The binder covered a surface of the endolytic peptidoglycan transglycosylase RlpA from Elioraea that was built from loops, strands and short helical segments. Several arginines lay across this surface, together with tryptophans and smaller residues, and the binder met it with two helices. All structures and binding outcomes described here were predicted by computation, with no affinity measurements behind them.

Target sequence, which may represent a single domain: MPARMSRRLMVAAMAVSCAVPTAPAWPETGEASWVARSLRGRRMASGAPYDPRALTAAHRTLPLGSKVRVTRVDTGRSVIVTVTDRGPWADGRVIDVSEAAADALGFRGRGTAPVRLSLP

Starting binder sequence: MSIEEAIRIYDLLTEIMKILYRLAKESGGNSKIIKRLIRRLDELQHAIRYFLIYKDDEEEEEQ

Structure prediction before any mutation:
Amino acid sequence: MPARMSRRLMVAAMAVSCAVPTAPAWPETGEASWVARSLRGRRMASGAPYDPRALTAAHRTLPLGSKVRVTRVDTGRSVIVTVTDRGPWADGRVIDVSEAAADALGFRGRGTAPVRLSLP
Amino acid sequence: MSIEEAIRIYDLLTEIMKILYRLAKESGGNSKIIKRLIRRLDELQHAIRYFLIYKDDEEEEEQ
């Protein structure tokens, strides 16, 4: 039954590939929004209180504590943020950044911006 | 609506969407109805965030 052994070996190789932790399909694109400063002190998924002056973000799946580069696709401005929280939950929304990050990206006044997420 | 009321609504919407997101994933794919509900709640939460931003900006201008 050599064909079955070869198929099982190929499946094992595919399983090893699938077991390697990878970021979501990179680069990830979608809409970014930001967290109002009135929400200061709310406990994030990391356990830390939200600090609007820190460069932080919420993401659905990236490991807490990981760094991600957020680039506005319309201006090319970028910032590196630390993932500290979960969300946003709607399709098409990829990240919620801190107020400081929204300022650095120049979209605080707009409320949202199109962004691309990449490795720092 | 007060700032405190808006924050409470924001938090409630977040918790509801987290539950719905988990339910959609546990149902073995994606319920289109659950995803539609999440989108509508997200739209409402977006409006709450704009209200909070507007109030933050008002307080800044008064100082």

Each round tested one substitution in the working design, the best binder sequence up to that point.

## Round 1: Y21D

Binder Tyr21, in the first helix, lay against target Arg60 and Trp89. Its replacement by aspartate was expected to reduce affinity. The model could not place the variant reliably, so its contacts were uncertain. A short carboxylate probably could not cover the tryptophan as an aromatic ring did, even with an arginine nearby.

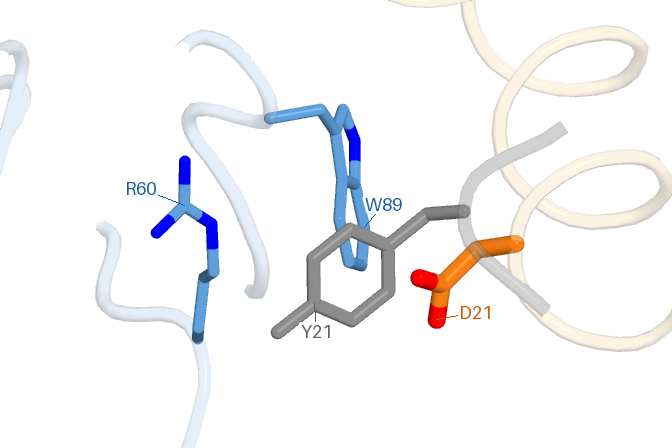
The Y21D substitution beside target Arg60 and Trp89, with the old side chain in gray, the new one in orange and target residues in blue. In every panel, a dashed line is a polar contact in that particular model; the text goes by what most predictions agree on, which may be fewer bonds.

## Round 2: I38Y

In the second helix, binder Ile38 rested on target Trp89 and Ala90. Tyrosine at this position was predicted to be severely damaging. No dependable binding arrangement emerged, and one plausible explanation was that the larger, rigid ring did not fit the space that isoleucine had filled.

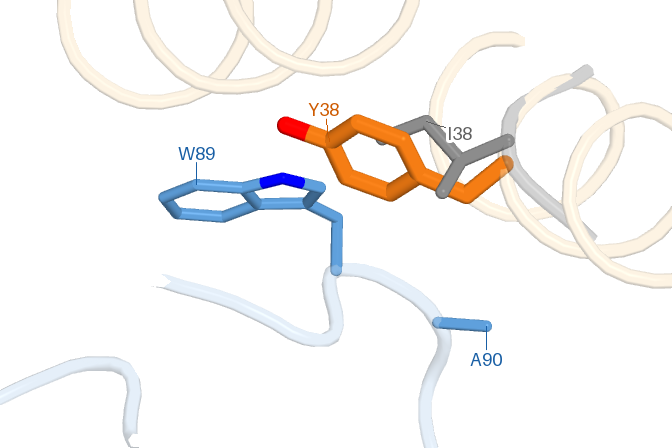
I38Y near target Trp89 and Ala90, with the variant superimposed on the earlier design's pose.

## Round 3: H46M

Binder His46, in the second helix, touched target Arg93 and formed a hydrogen bond with it. With methionine there, the binder was more likely to bind, by the model, and H46M entered the working design.

Met46 lay against target Ser33 instead. Binder Asp56 gained a hydrogen bond to the backbone of target Arg37, while binder Tyr50 lost one to the backbone of target Arg110. The flexible, nonpolar side chain may have allowed the helix to settle more comfortably.

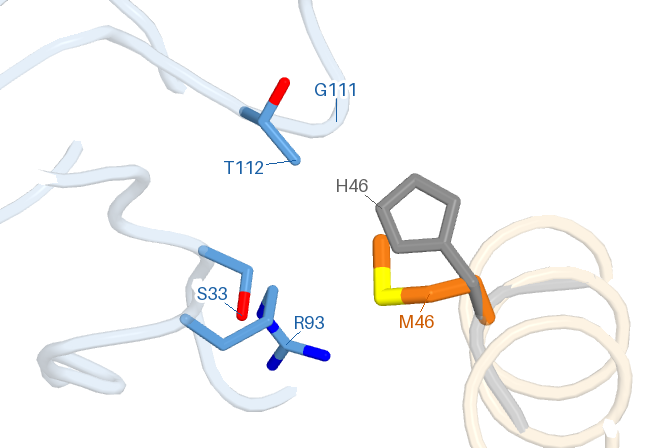
H46M with target Ser33, Arg93, Gly111 and Thr112.

## Round 4: L52I

Binder Leu52, in the second helix, contacted target Ala36. Exchanging it for isoleucine left predicted affinity about the same, and leucine was retained. Ile52 still met Ala36, although binder Arg49 lost its packing against target Trp34. Either isomer apparently supplied enough nonpolar surface for the small alanine.

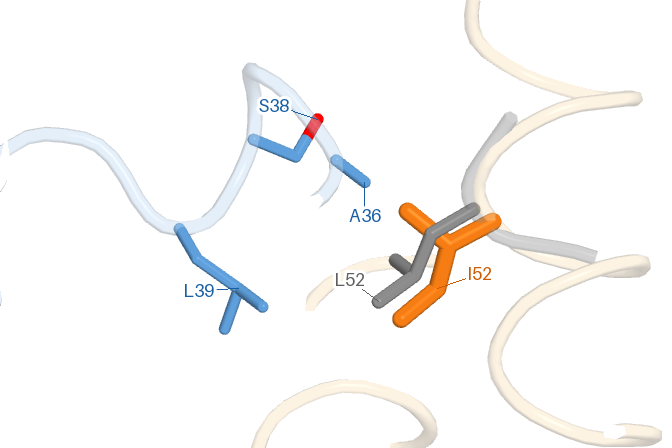
L52I with target Ala36, Ser38 and Leu39.

## Round 5: M17E

Binder Met17 was among the first-helix residues surrounding target Trp89. The change to glutamate was expected to reduce affinity. Glu17 still reached the tryptophan, so the likely cost was chemical: a carboxylate beside a largely nonpolar ring gives up favorable interactions with water and receives little in return.

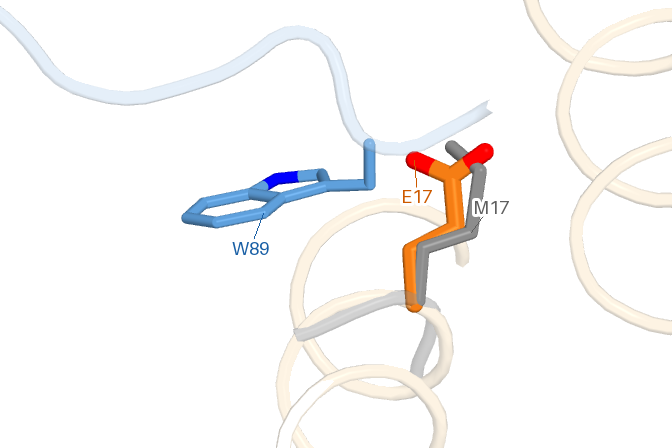
M17E beside target Trp89.

## Round 6: R49H

Binder Arg49, in the second helix, lay against target Trp34 and hydrogen-bonded to its backbone and to target Ser33. It also formed a salt bridge with target Asp96, while sitting close to the like charge of target Arg93. Histidine in its place was predicted to be advantageous, and R49H was carried forward.

His49 kept both the packing and the backbone hydrogen bond at Trp34, and binder Tyr50 recovered its bond to the backbone of target Arg110. The links to Ser33 and Asp96 disappeared. Relief of the repulsion from Arg93 by a compact, mostly neutral ring may have outweighed those losses.

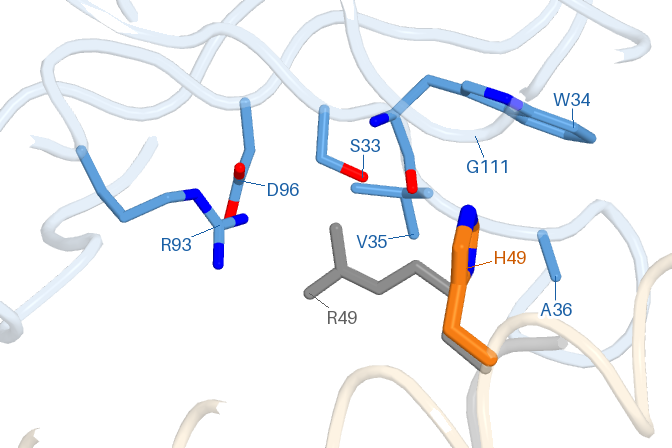
R49H with target Ser33, Trp34, Val35, Ala36, Arg93, Asp96 and Gly111.

## Round 7: Y21R

Binder Tyr21, still lying against target Arg60 and Trp89, was next changed to arginine. By the model, this variant was less likely to bind.

Arg21 touched both residues and added a hydrogen bond to the Trp89 backbone and a salt bridge with target Asp91, but it also brought positive charge close to Arg60. Since aspartate had fared poorly too, the site appeared to prefer a neutral aromatic ring to a charge of either sign.

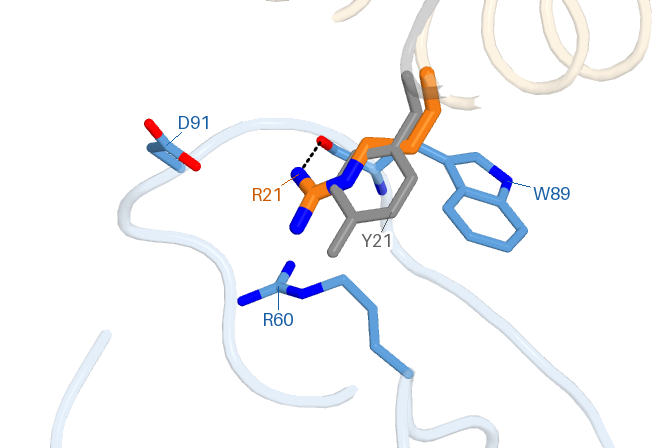
Y21R with target Arg60, Trp89 and Asp91.

## Round 8: D42W

Binder Asp42, in the second helix, touched target Ala90 and Arg93 and formed a salt bridge with the latter. Tryptophan here was expected to reduce affinity sharply, and the variant's position on the target was left uncertain. The substitution removed a complementary charge and added considerable bulk, either of which could have been responsible.

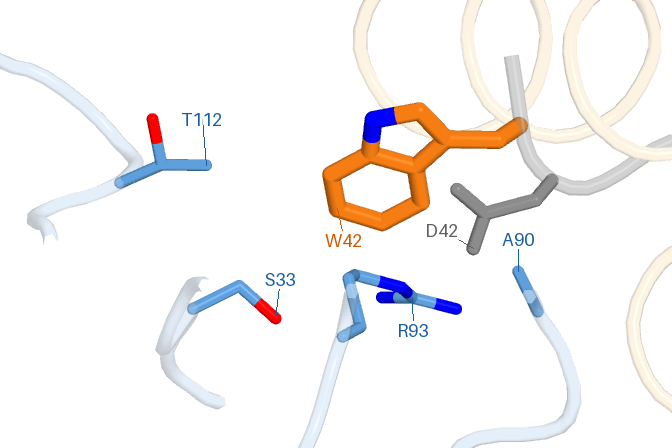
D42W with target Ser33, Ala90, Arg93 and Thr112.

## Round 9: I53V

Binder Ile53, in the second helix, rested against target Trp34. Shortening it to valine was expected to enhance affinity, and I53V joined the working design.

Val53 preserved the tryptophan contact, while the hydrogen bond from binder Tyr50 to the backbone of target Arg110 was lost again. The smaller nonpolar group may have fitted more easily, although the contacts did not themselves explain the gain.

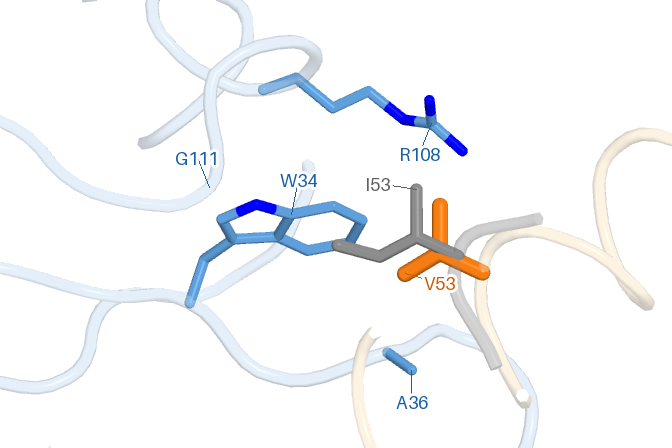
I53V with target Trp34, Ala36, Arg108 and Gly111.

## Round 10: K35R

Binder Lys35, in the second helix, by then made only marginal contact with target Asp91. Arginine was predicted to be tolerated without a clear benefit, so lysine stayed. Arg35 did form a salt bridge with Asp91, but such pairs often contribute little when water competes for both charges.

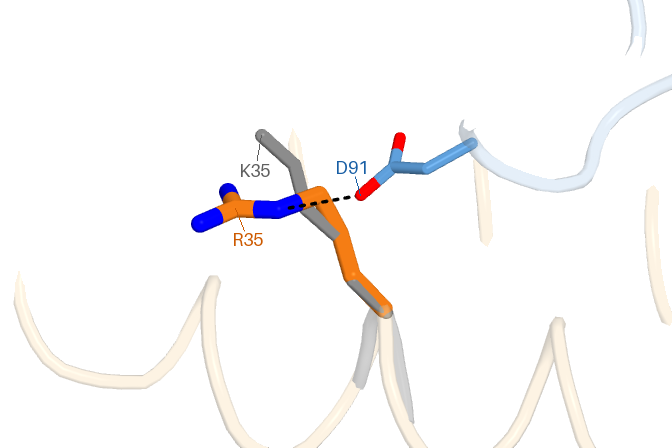
K35R beside target Asp91.

## Round 11: D11E

In the first helix, binder Asp11 formed a salt bridge with target Arg42. Lengthening it to glutamate made little difference to predicted affinity, and the substitution was not adopted. The bridge persisted, and binder Met46 gained contact with target Arg93. The arginine was probably flexible enough to meet either acid.

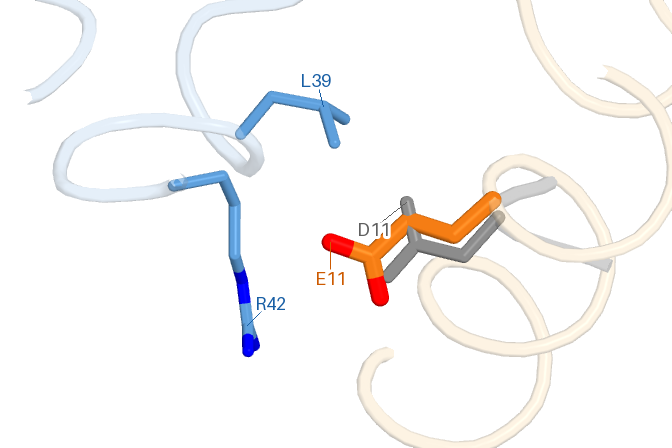
D11E with target Leu39 and Arg42.

## Round 12: V53D

Binder Val53, in contact with target Trp34, was replaced by aspartate. The change was predicted to be damaging, and valine remained.

Asp53 still touched Trp34 and formed a salt bridge with target Arg108, while binder Asp56 gained a hydrogen bond to the backbone of target Arg37. These additions apparently did not repay the cost of placing a charge against the tryptophan. Of the three residues examined here, the small nonpolar one was favored.

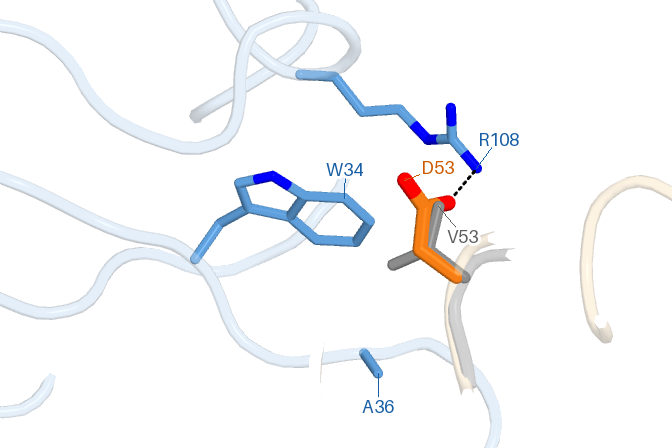
V53D with target Trp34, Ala36 and Arg108.

## Round 13: R8E

Binder Arg8, in the first helix, had no persistent contact with the target. After charge reversal to glutamate, the binder was about as likely to bind, by the model, and arginine was kept. Glu8 also stayed clear of the target, which probably explained why its charge mattered little despite the arginine-rich surface.

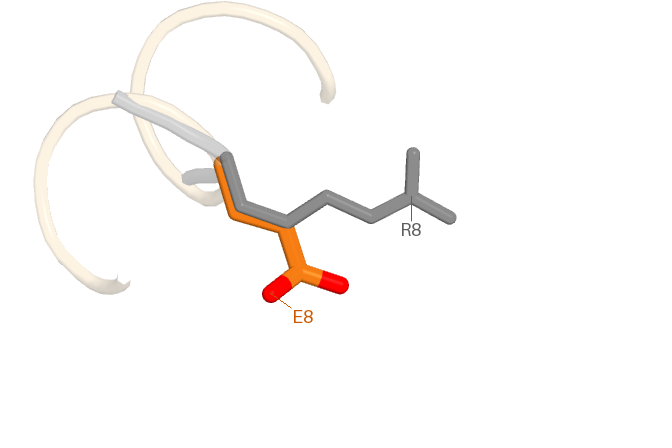
R8E, with no target residue near enough to be drawn.

## Round 14: K18R

Binder Lys18, in the first helix, lay along target Trp89. Arginine was predicted to be tolerated, but offered no clear advantage and was not carried forward. Arg18 made the same contact, presumably because both residues have a long hydrocarbon stem that can rest against an aromatic ring.

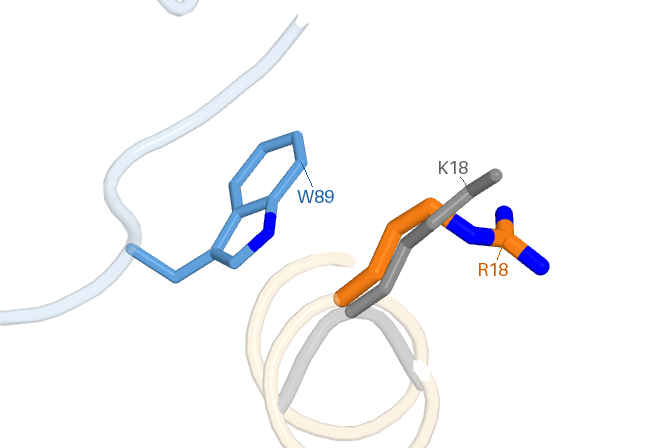
K18R beside target Trp89.

## Round 15: Y50R

Binder Tyr50, in the second helix, touched target Gly111. Substituting arginine was not expected to change affinity appreciably, and tyrosine was retained. Arg50 made no lasting contact with the target, suggesting that the tyrosine's contact with the glycine had contributed little.

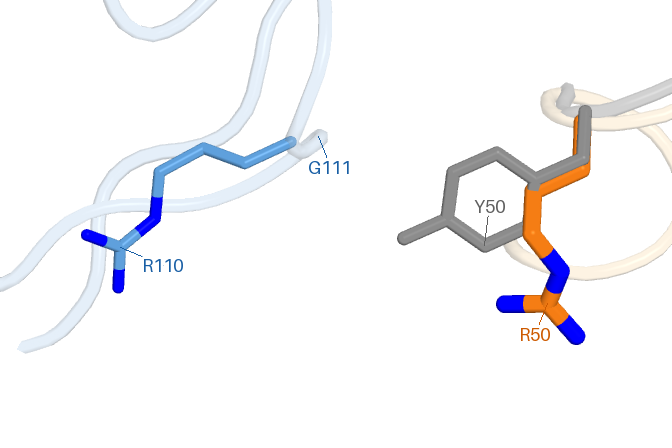
Y50R near target Arg110 and Gly111.

## Round 16: R39A

Binder Arg39, in the second helix, only grazed target Ala90. Truncation to alanine was predicted to be neutral, and the working design was unchanged. Ala39 no longer reached the target consistently, so the long side chain seemed dispensable at the interface.

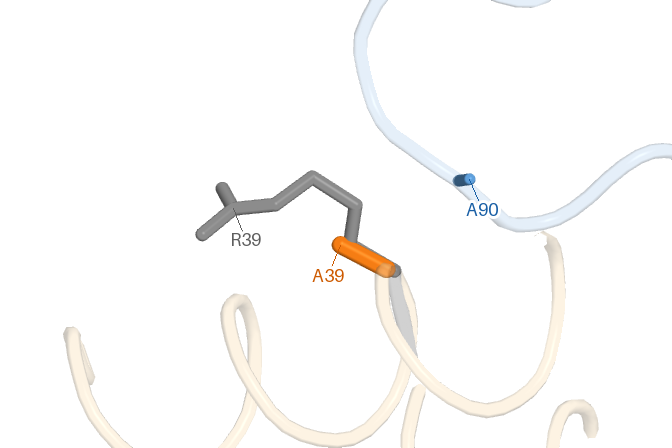
R39A near target Ala90.

## Round 17: Y10L

Binder Tyr10, in the first helix, lay against target Leu39. With leucine in its place, the binder was much less likely to bind, by the model.

Leu10 scarcely reached Leu39, and contacts shifted across the interface. Binder Ile38, His49 and Tyr50 lost their packing against target Trp89, Ala36 and Gly111, respectively. Binder Met17 and Met46 gained contact with target Ala90 and Arg93, respectively, and binder Tyr21 formed a hydrogen bond with target Arg60. Such widespread changes suggested that the tyrosine ring had helped position both helices.

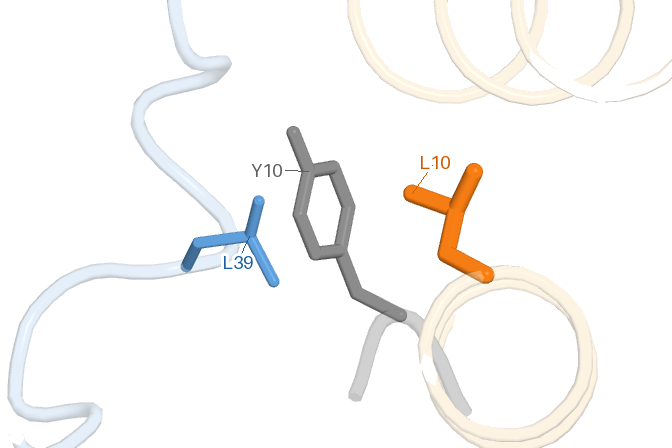
Y10L beside target Leu39.

## The final design

The best design carried H46M, R49H and I53V, all in the second helix. It was predicted to bind far better than the starting binder, and its interface was modelled with confidence.

Final binder sequence: MSIEEAIRIYDLLTEIMKILYRLAKESGGNSKIIKRLIRRLDELQMAIHYFLVYKDDEEEEEQ

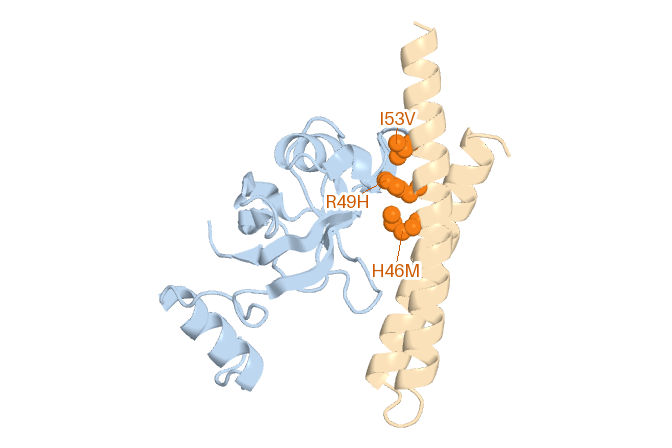
The complete final complex, with the target in pale blue, the binder in pale orange and side chains that differ from the start as orange spheres.

## What the predictions favored

Three nonpolar patches on the target appeared to carry the interface. Around target Trp89, the predictions favored a neutral aromatic ring at binder position 21, a nonpolar chain at 17 and a compact aliphatic residue at 38, with either lysine or arginine at 18. Target Leu39 was best served by the large ring of binder Tyr10, alongside the untested binder Ile7. Along target Ser33, Trp34 and Ala36, the preferred binder residues were methionine at 46, histidine at 49 and valine at 53, with either leucine or isoleucine at 52.

Acidic binder residues complemented the surrounding arginines. Binder Asp42 paired with target Arg93, and either acid at binder position 11 paired with target Arg42. Binder Asp57 and Glu60 met target Arg108 and Arg37, respectively, although neither was varied. Binder positions 8, 35, 39 and 50 were indifferent to the substitutions tried.

The predictions argued against acids at binder positions 17, 21 and 53, arginine at 21 and 49 near the target's own arginines, bulky rings at 38 and 42, and a smaller side chain at 10. Overall, they favored well-fitted nonpolar contact with the target's tryptophans over extra salt bridges gained by placing charges there.